Client: A tyrosine marks one end of an arginine-rich site on my target, small ribosomal subunit protein uS4. How does the starting minibinder meet it?

Target: MARYIGPKCKLSRREGTDLQLKSGVKPFDVKTKKHAKAPGQHGQARGKQSEYSLQLREKQKVRRMYGVLERQFSNYYKEAARVKGATGENLLKLLESRLDNVVYRMGFGSTRAEARQLVSHRSITLNGRRVNIASIQVKAGDVIAVHEGAKQQLRIKNAIELAAQRGIPAWMDVDHSKLEGTFKAAPDRSDLPAEINESLIVELYSK

Starting binder: QEHHDEDEEYDERERLEDLFEEIEDEILERFIKLFDEGDNEDAYEAYRRFRRIAYEFQERFERYFEEQ

Folding the sequences together gives this model.
């Protein structure tokens, strides 16, 4: 059985060669790159490297979940950082307060993408008025409903059946026979999935 | 004239937005793999530059459809 000895080869070049490169013409790119990568307490560049990957993975997960592109996501981060409170919780509240997300959470669309199309096609009313902007920030007490002319759509019936399996979030009240719901408040962090690690997202944007 | 109605132009906007999301996700997946292999500050700066470019492109894209 062969044993691989690769790691040792990389280490052995650092000591002699780096000293020479620091004095000469090419040392510039060597010392700016190779070495800095071993900082964390004795080569802990790995910890920092895993930080970037974890942070970006988490941001991509949450961004895809809510269906928001980079410009809007960046703007939500900036607003979340500007207002009082924990930036990560504020970010999640802004995402959860989007009209397309609220329509999905109430069970009127089977996915957030379908809910966004319902909004864009004027199938949703907000406090009795037809709206078509998916990114409207829903406020406490707002009433969201399927517009009367759209209540017969098959996709909405199918979405309601799927919503029975998901359940209705605690921060809203929904009457599926009327296809109408009330957004009581933005959710508390405890109402949202524990596996979302919003602090990683905050760290990603703070750098 | 009422013909190129909002529904047709709106569908084209959605198609382009979906395409941009796919392209962005592919590029960002490459950055994730770079960071998994041992990223460095240069790779992180490239990611930040890409993020800014995506932001600026999307801003101009939205303006076009709002001003037509």
């Amino acid at each position: 059985m062969a044993r691989y000895i690769g790691p040792k080869c990389k280490l052995s070049r650092r000591e002699g060669t780096d000293l020479q490169l620091k004095s000469g013409v090419k040392p510039f790119d060597v010392k700016t790159k190779k070495h800095a990568k071993a900082p964390g307490q004795h080569g802990q560049a790995r910890g920092k490297q895993s930080e970037y990957s974890l942070q970006l993975r988490e941001k991509q997960k949450v961004r895809r979940m809510y269906g928001v592109l980079e410009r809007q996501f960046s703007n939500y981060y900036k607003e979340a950082a500007r207002v009082k409170g924990a930036t990560g919780e504020n970010l999640l509240k802004l995402l959860e307060s989007r009209l397309d997300n609220v329509v999905y959470r109430m069970g009127f669309g089977s996915t957030r993408a379908e809910a966004r199309q319902l909004v864009s096609h004027r199938s949703i009313t907000l406090n009795g008025r037809r709206v078509n902007i998916a990114s409207i920030q829903v406020k406490a007490g707002d009433v969201i409903a399927v517009h009367e002319g759209a209540k017969q759509q098959l996709r909405i019936k199918n979405a309601i059946e799927l919503a029975a399996q998901r359940g209705i979030p605690a921060w809203m009240d929904v009457d599926h026979s009327k296809l109408e719901g009330t957004f009581k408040a933005a959710p508390d962090r405890s109402d949202l999935p524990a596996e979302i690690n919003e602090s990683l997202i905050v760290e990603l944007y703070s750098k | 004239q009422e013909h190129h109605d909002e529904d047709e132009e709106y569908d084209e906007r959605e198609r382009l937005e979906d395409l941009f999301e796919e392209i962005e996700d592919e590029i960002l997946e490459r950055f994730i793999k770079l960071f998994d292999e041992g990223d460095n500050e240069d790779a992180y700066e490239a990611y930040r530059r890409f993020r800014r470019i995506a932001y600026e492109f999307q801003e101009r894209f939205e303006r076009y459809f709002e001003e037509q």

Consultant: It uses two helices. Binder Phe35 and Tyr44 lie against that tyrosine, target Tyr52, while acidic side chains pair with target Arg57, Arg63, Arg64 and Arg71. All structures here are predicted, and the binding outcomes are computed from them rather than measured.

Client: With that as the working design, what does F35Y/D39F/R51E/E62D do?

Consultant: Predicted binding is much weaker. Binder Phe35 and Asp39 originally touch target Tyr52, binder Arg51 meets target Glu70, and binder Glu62 pairs with target Arg71. The mutant has no reliable placement, so I cannot separate the swaps.

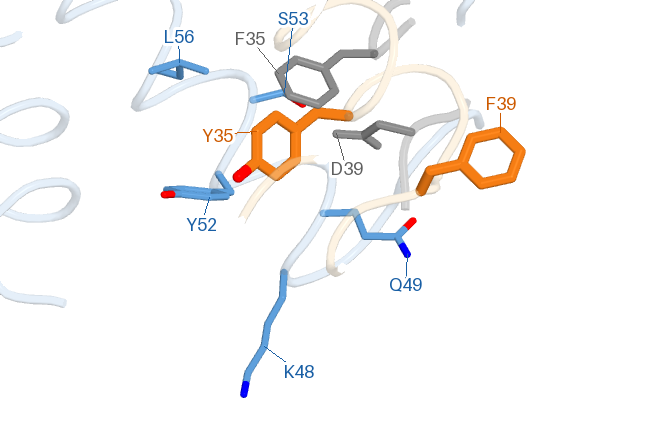
F35Y/D39F near target Gln49, Tyr52 and Leu56, with old side chains gray, new ones orange and target residues blue. Dashes in these pictures mark polar contacts in a single prediction; the text counts only contacts that most of the models share.

Client: What about L19E/F35Y?

Consultant: This mutant is far less likely to bind, by the model, and its position is uncertain. Binder Leu19 has no lasting target contact, whereas Phe35 nestles against target Tyr52, Ser53 and Leu56. An added hydroxyl may fit poorly there.

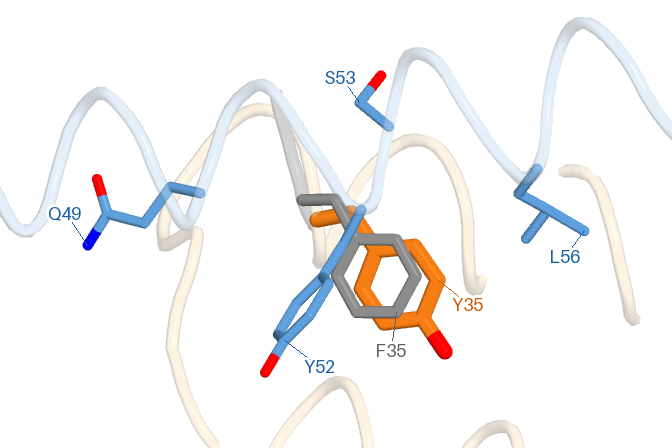
F35Y overlaid on the earlier pose, beside target Tyr52, Ser53 and Leu56.

Client: And E24Q/D25L?

Consultant: The modelled interaction gets much weaker, with no dependable pose. Binder Glu24 sits near the like-charged target Glu70, but Asp25 bonds to target Gln60, Arg63 and Arg64. In this design, losing those bonds may outweigh any relief from repulsion.

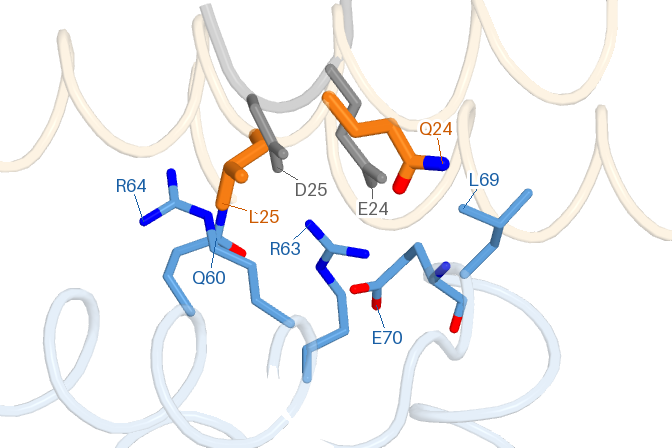
E24Q/D25L overlaid on the earlier pose, near target Gln60, Arg63, Arg64 and Glu70.

Client: How does I32Y/F35E/E41W/Q58H fare?

Consultant: It is predicted to be very harmful. The swaps alter binder Ile32 and Phe35 against target Leu56, Glu41's hydrogen bond to target Tyr52, and Gln58's hold on the target backbone at Glu70 and Arg71. No trustworthy complex emerges to show which matters.

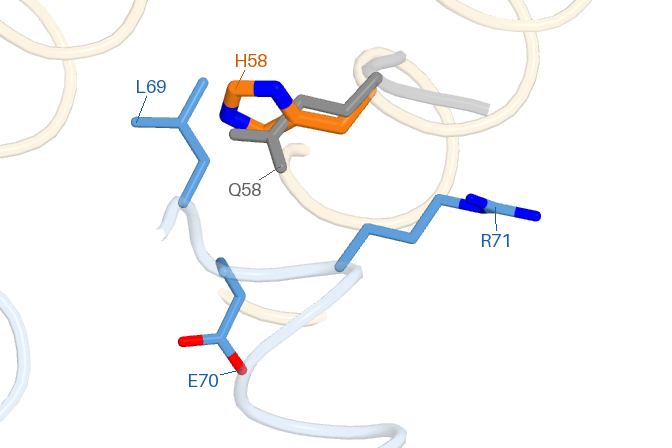
Q58H overlaid on the earlier pose, beside target Leu69, Glu70 and Arg71.

Client: What happens with D39F/Q58E?

Consultant: Predicted binding is weaker. Binder Phe39 still touches target Gln49 and Tyr52, and binder Glu58 keeps the backbone bonds, so local contacts explain little. The binder shifts and loses its Glu41 hydrogen bond to target Tyr52, which may contribute.

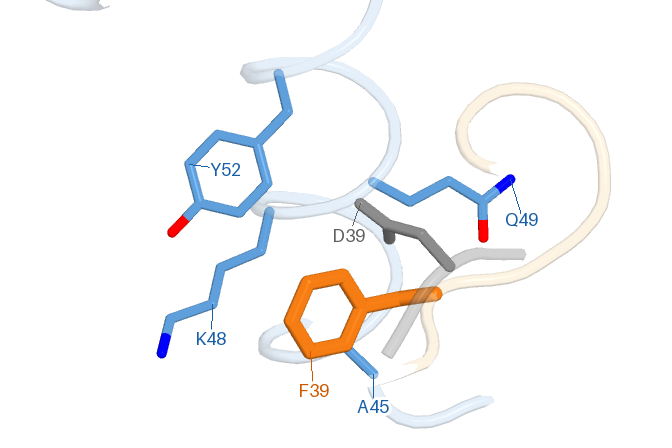
D39F near target Gln49 and Tyr52, with the old binder overlaid on the new pose.

Client: And F35H/Y55F?

Consultant: The pair is predicted to be strongly deleterious, leaving no credible pose. Histidine offers target Tyr52 a smaller, more polar ring, while phenylalanine lacks the hydroxyl that binder Tyr55 can offer its hydrogen-bond partner, target Asn75. Either could be costly.

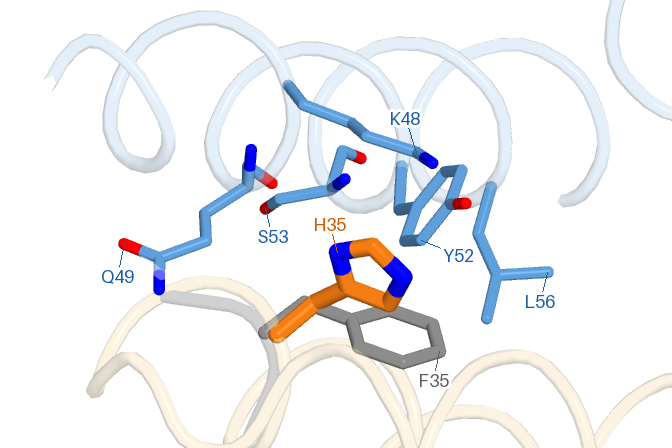
F35H overlaid on the earlier pose, beside target Tyr52, Ser53 and Leu56.

Client: What does D39Q/Y47F give?

Consultant: Binding is much less likely, by the model. Binder Asp39 lies against target Gln49 and Tyr52, and binder Tyr47 against target Leu56 and Leu204. The mutant cannot be placed with confidence, and those contacts don't explain why.

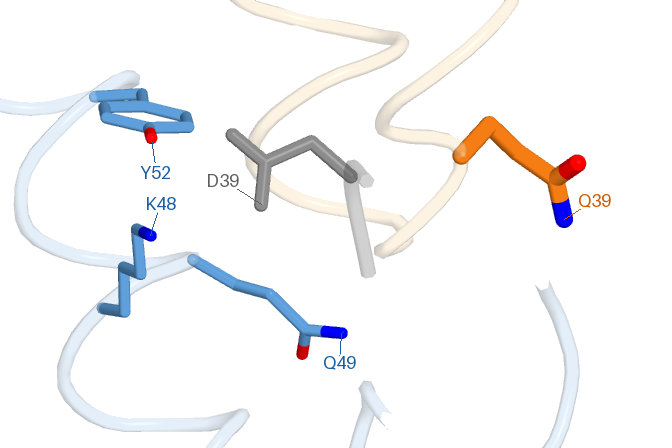
D39Q overlaid on the earlier pose, near target Lys48, Gln49 and Tyr52.

Client: How about E21M/L28E?

Consultant: The modelled interaction gets stronger, and this becomes the working design. Binder Met21 gives up a salt bridge to target Arg63 and settles along target Gly67, Val68 and Leu69. Binder Glu28, replacing a leucine against target Gln60, pairs with target Lys59 and Arg63 as the pose shifts. Together they seem to match nonpolar surface and charge better, though neither swap is isolated.

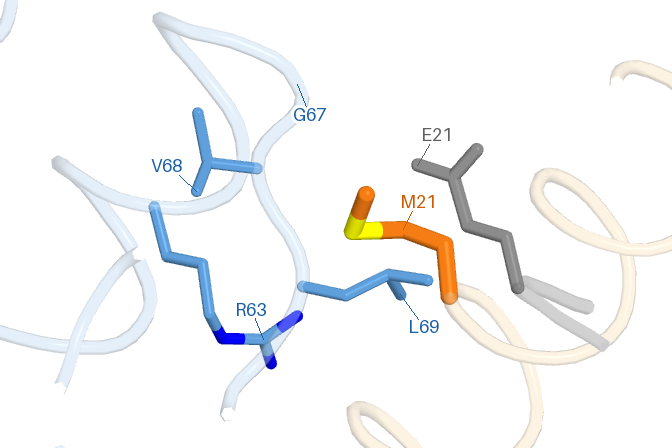
E21M beside target Arg63, Gly67, Val68 and Leu69.

Client: From there, what does E14H/M21E/E28K/Y47V do?

Consultant: Predicted binding is far weaker, with no settled placement. Lysine at binder position 28 would face target Lys59 and Arg63, probably turning attraction into repulsion. The binder also gives up Met21 by target Leu69, the Tyr47 ring by target Leu56, and Glu14 by target Gln117.

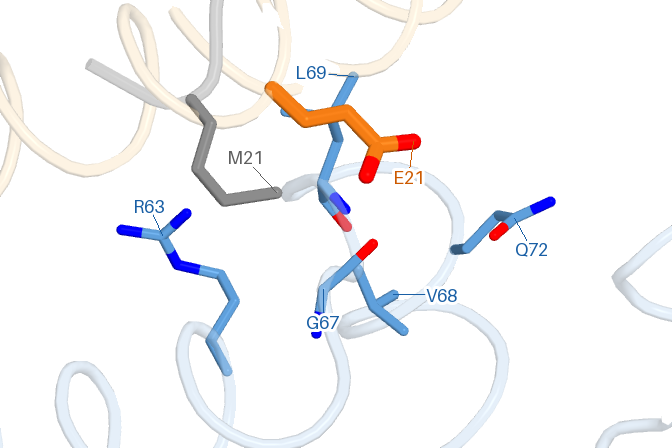
M21E overlaid on the earlier pose, near target Arg63, Val68 and Leu69.

Client: And Y10T/D11M/D25E/E59Q?

Consultant: It is predicted to be about neutral, so the working design stays. Binder Thr10 and Gln59 still reach target Ser120 and Arg71, respectively. Binder Met11 loses the hydrogen bond to target His121, and Glu25 retains only the salt bridge to target Arg64. A new bond from binder Glu28 to target Gln60 may compensate.

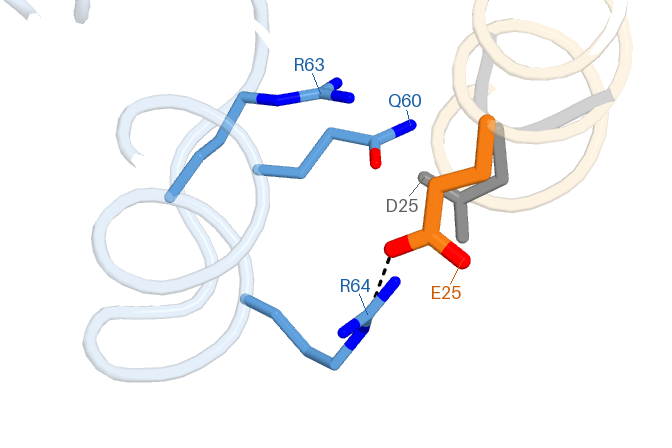
D25E near target Gln60, Arg63 and Arg64, with the old binder overlaid on the new pose.

Client: What about L19E/R60E?

Consultant: The pair is predicted to be harmless, but is not carried forward. Neither original residue steadily engages the target, and binder Glu19 only grazes target Tyr4. That points toward F35Y as the trouble in L19E/F35Y, although the background differs.

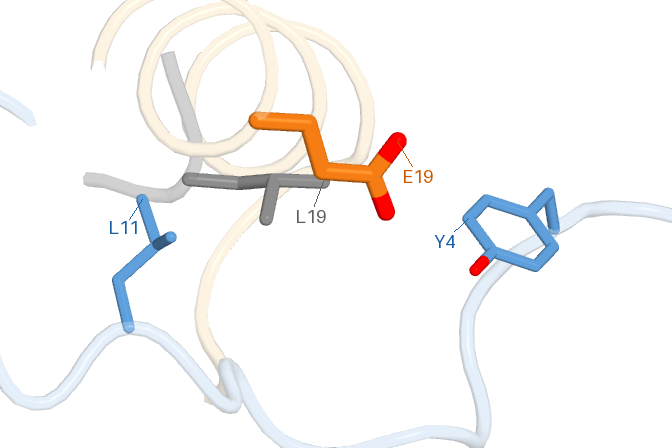
L19E near target Tyr4 and Leu11.

Client: How does D25L/K33A/F50Y/Q58E fare?

Consultant: Predicted binding is stronger, and all these swaps enter the working design. Binder Leu25 rests on target Gln60, giving up the aspartate's salt bridges. Binder Glu58 keeps the bonds to the target backbone and adds contact with target Glu70, while binder Ala33 and Tyr50 stay off the interface.

D25L and Q58E both appear in earlier mutants with weaker predicted binding, so context seems to matter. Perhaps binder Glu28, now paired with target Arg63, makes Asp25 dispensable.

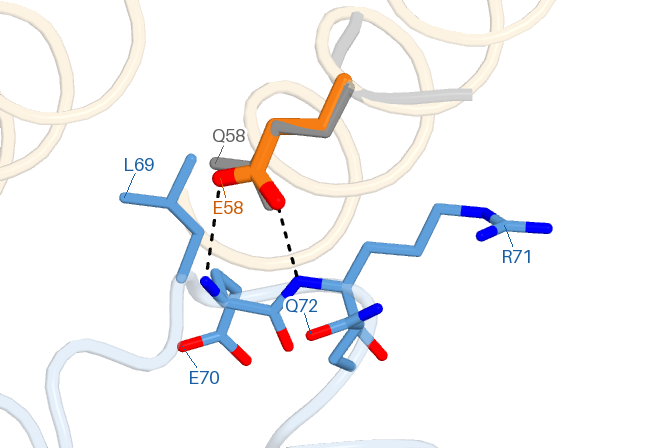
Q58E beside target Leu69, Glu70 and Arg71, with the old binder overlaid on the new pose.

Client: What happens with D7I/F35H/D42A/Y44D?

Consultant: The modelled interaction gets much weaker. Binder His35 keeps target Tyr52 but loses Ser50 and Ser53. Binder Asp44 hardly reaches that tyrosine and lets go of target Leu204 and Lys207. Since binder Ile7 still meets target His121 and position 42 makes no steady contact, the aromatic replacements are the likelier cause.

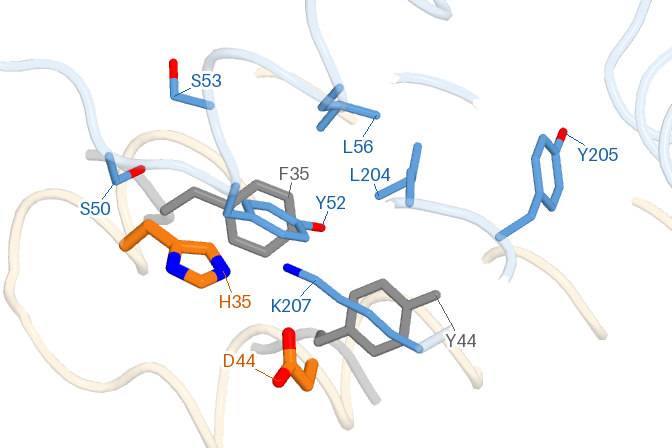
F35H/Y44D among target Tyr52, Ser53, Leu204 and Lys207.

Client: And Y10R/I32L/E58P/E62L?

Consultant: That combination is predicted to be very harmful. Binder Arg10 stays on target Ser120, and binder Leu32 on target Leu56 and Arg57. However, binder Pro58 loses the bonds to the target backbone and may distort its own helix, while Leu62 loses the salt bridge to target Arg71.

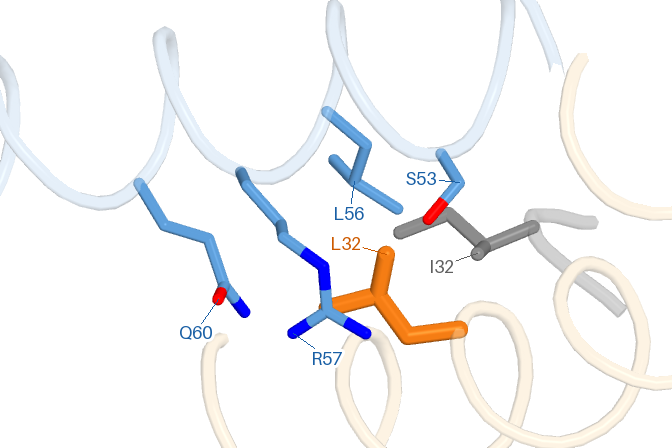
I32L beside target Ser53, Leu56, Arg57 and Gln60.

Client: What does D7N/E24S/F35L/A54G give?

Consultant: By the model, it is far less likely to bind. Binder Asn7 keeps target His121, but Ser24 reduces a salt bridge with target Arg63 to a hydrogen bond. Binder Leu35 touches only target Tyr52, and binder Gly54 loses target Glu70. These losses may add up, and glycine may also loosen the helix.

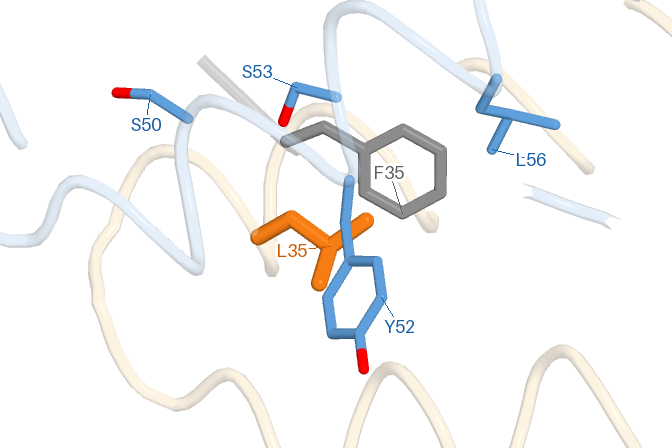
F35L beside target Ser50, Tyr52, Ser53 and Leu56.

Client: How about E17D/L25M/F35N/E62N?

Consultant: Predicted binding is much weaker. Binder Asp17 still meets target Leu69, and Met25 extends to target Arg63 and Arg64. That apparently cannot offset losses that include binder Asn35 leaving target Ser53 and binder Asn62 leaving target Arg71.

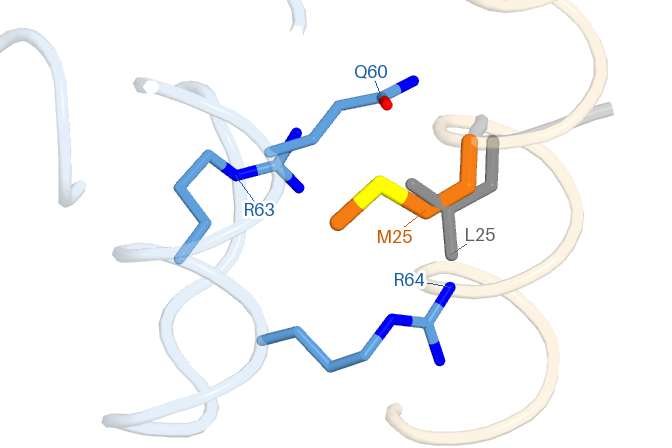
L25M near target Gln60, Arg63 and Arg64, with the old binder overlaid on the new pose.

Client: Which design comes out best?

Consultant: The one carrying E21M/D25L/L28E/K33A/F50Y/Q58E. Its predicted binding is far stronger than the starting design's, and its interface is modelled with confidence.

Final binder: QEHHDEDEEYDERERLEDLFMEIELEIEERFIALFDEGDNEDAYEAYRRYRRIAYEFEERFERYFEEQ

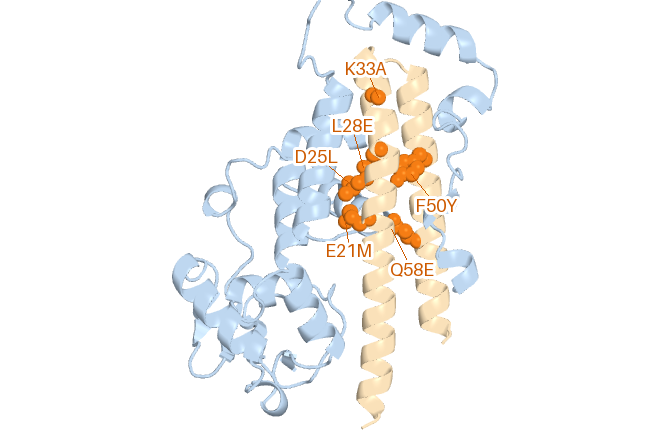
The final complex, with the target pale blue, the binder pale orange and side chains that differ from the start as orange spheres.

Client: So what does this target want from a binder?

Consultant: The predictions favor aromatic packing around target Tyr52, supplied by binder Phe35 and Tyr44, with binder Ile32 and Tyr47 covering target Leu56. Every mutant replacing Phe35 has much weaker predicted binding, though each carries other swaps too.

In the middle of the site, they favor a nonpolar binder Met21 against target Leu69 together with an acidic binder Glu28 near target Arg63. With those present, binder position 25 can be leucine. On the binder's second helix, they favor glutamate or glutamine at 58 to hydrogen-bond to the target backbone, Tyr55 against target Asn75, and Glu62 paired with target Arg71.

They disfavor combinations that shrink the interface aromatics or change their polarity, aim lysine at the target's basic patch, remove the acid at binder position 62, or put proline or glycine into the contacting stretch of the second helix.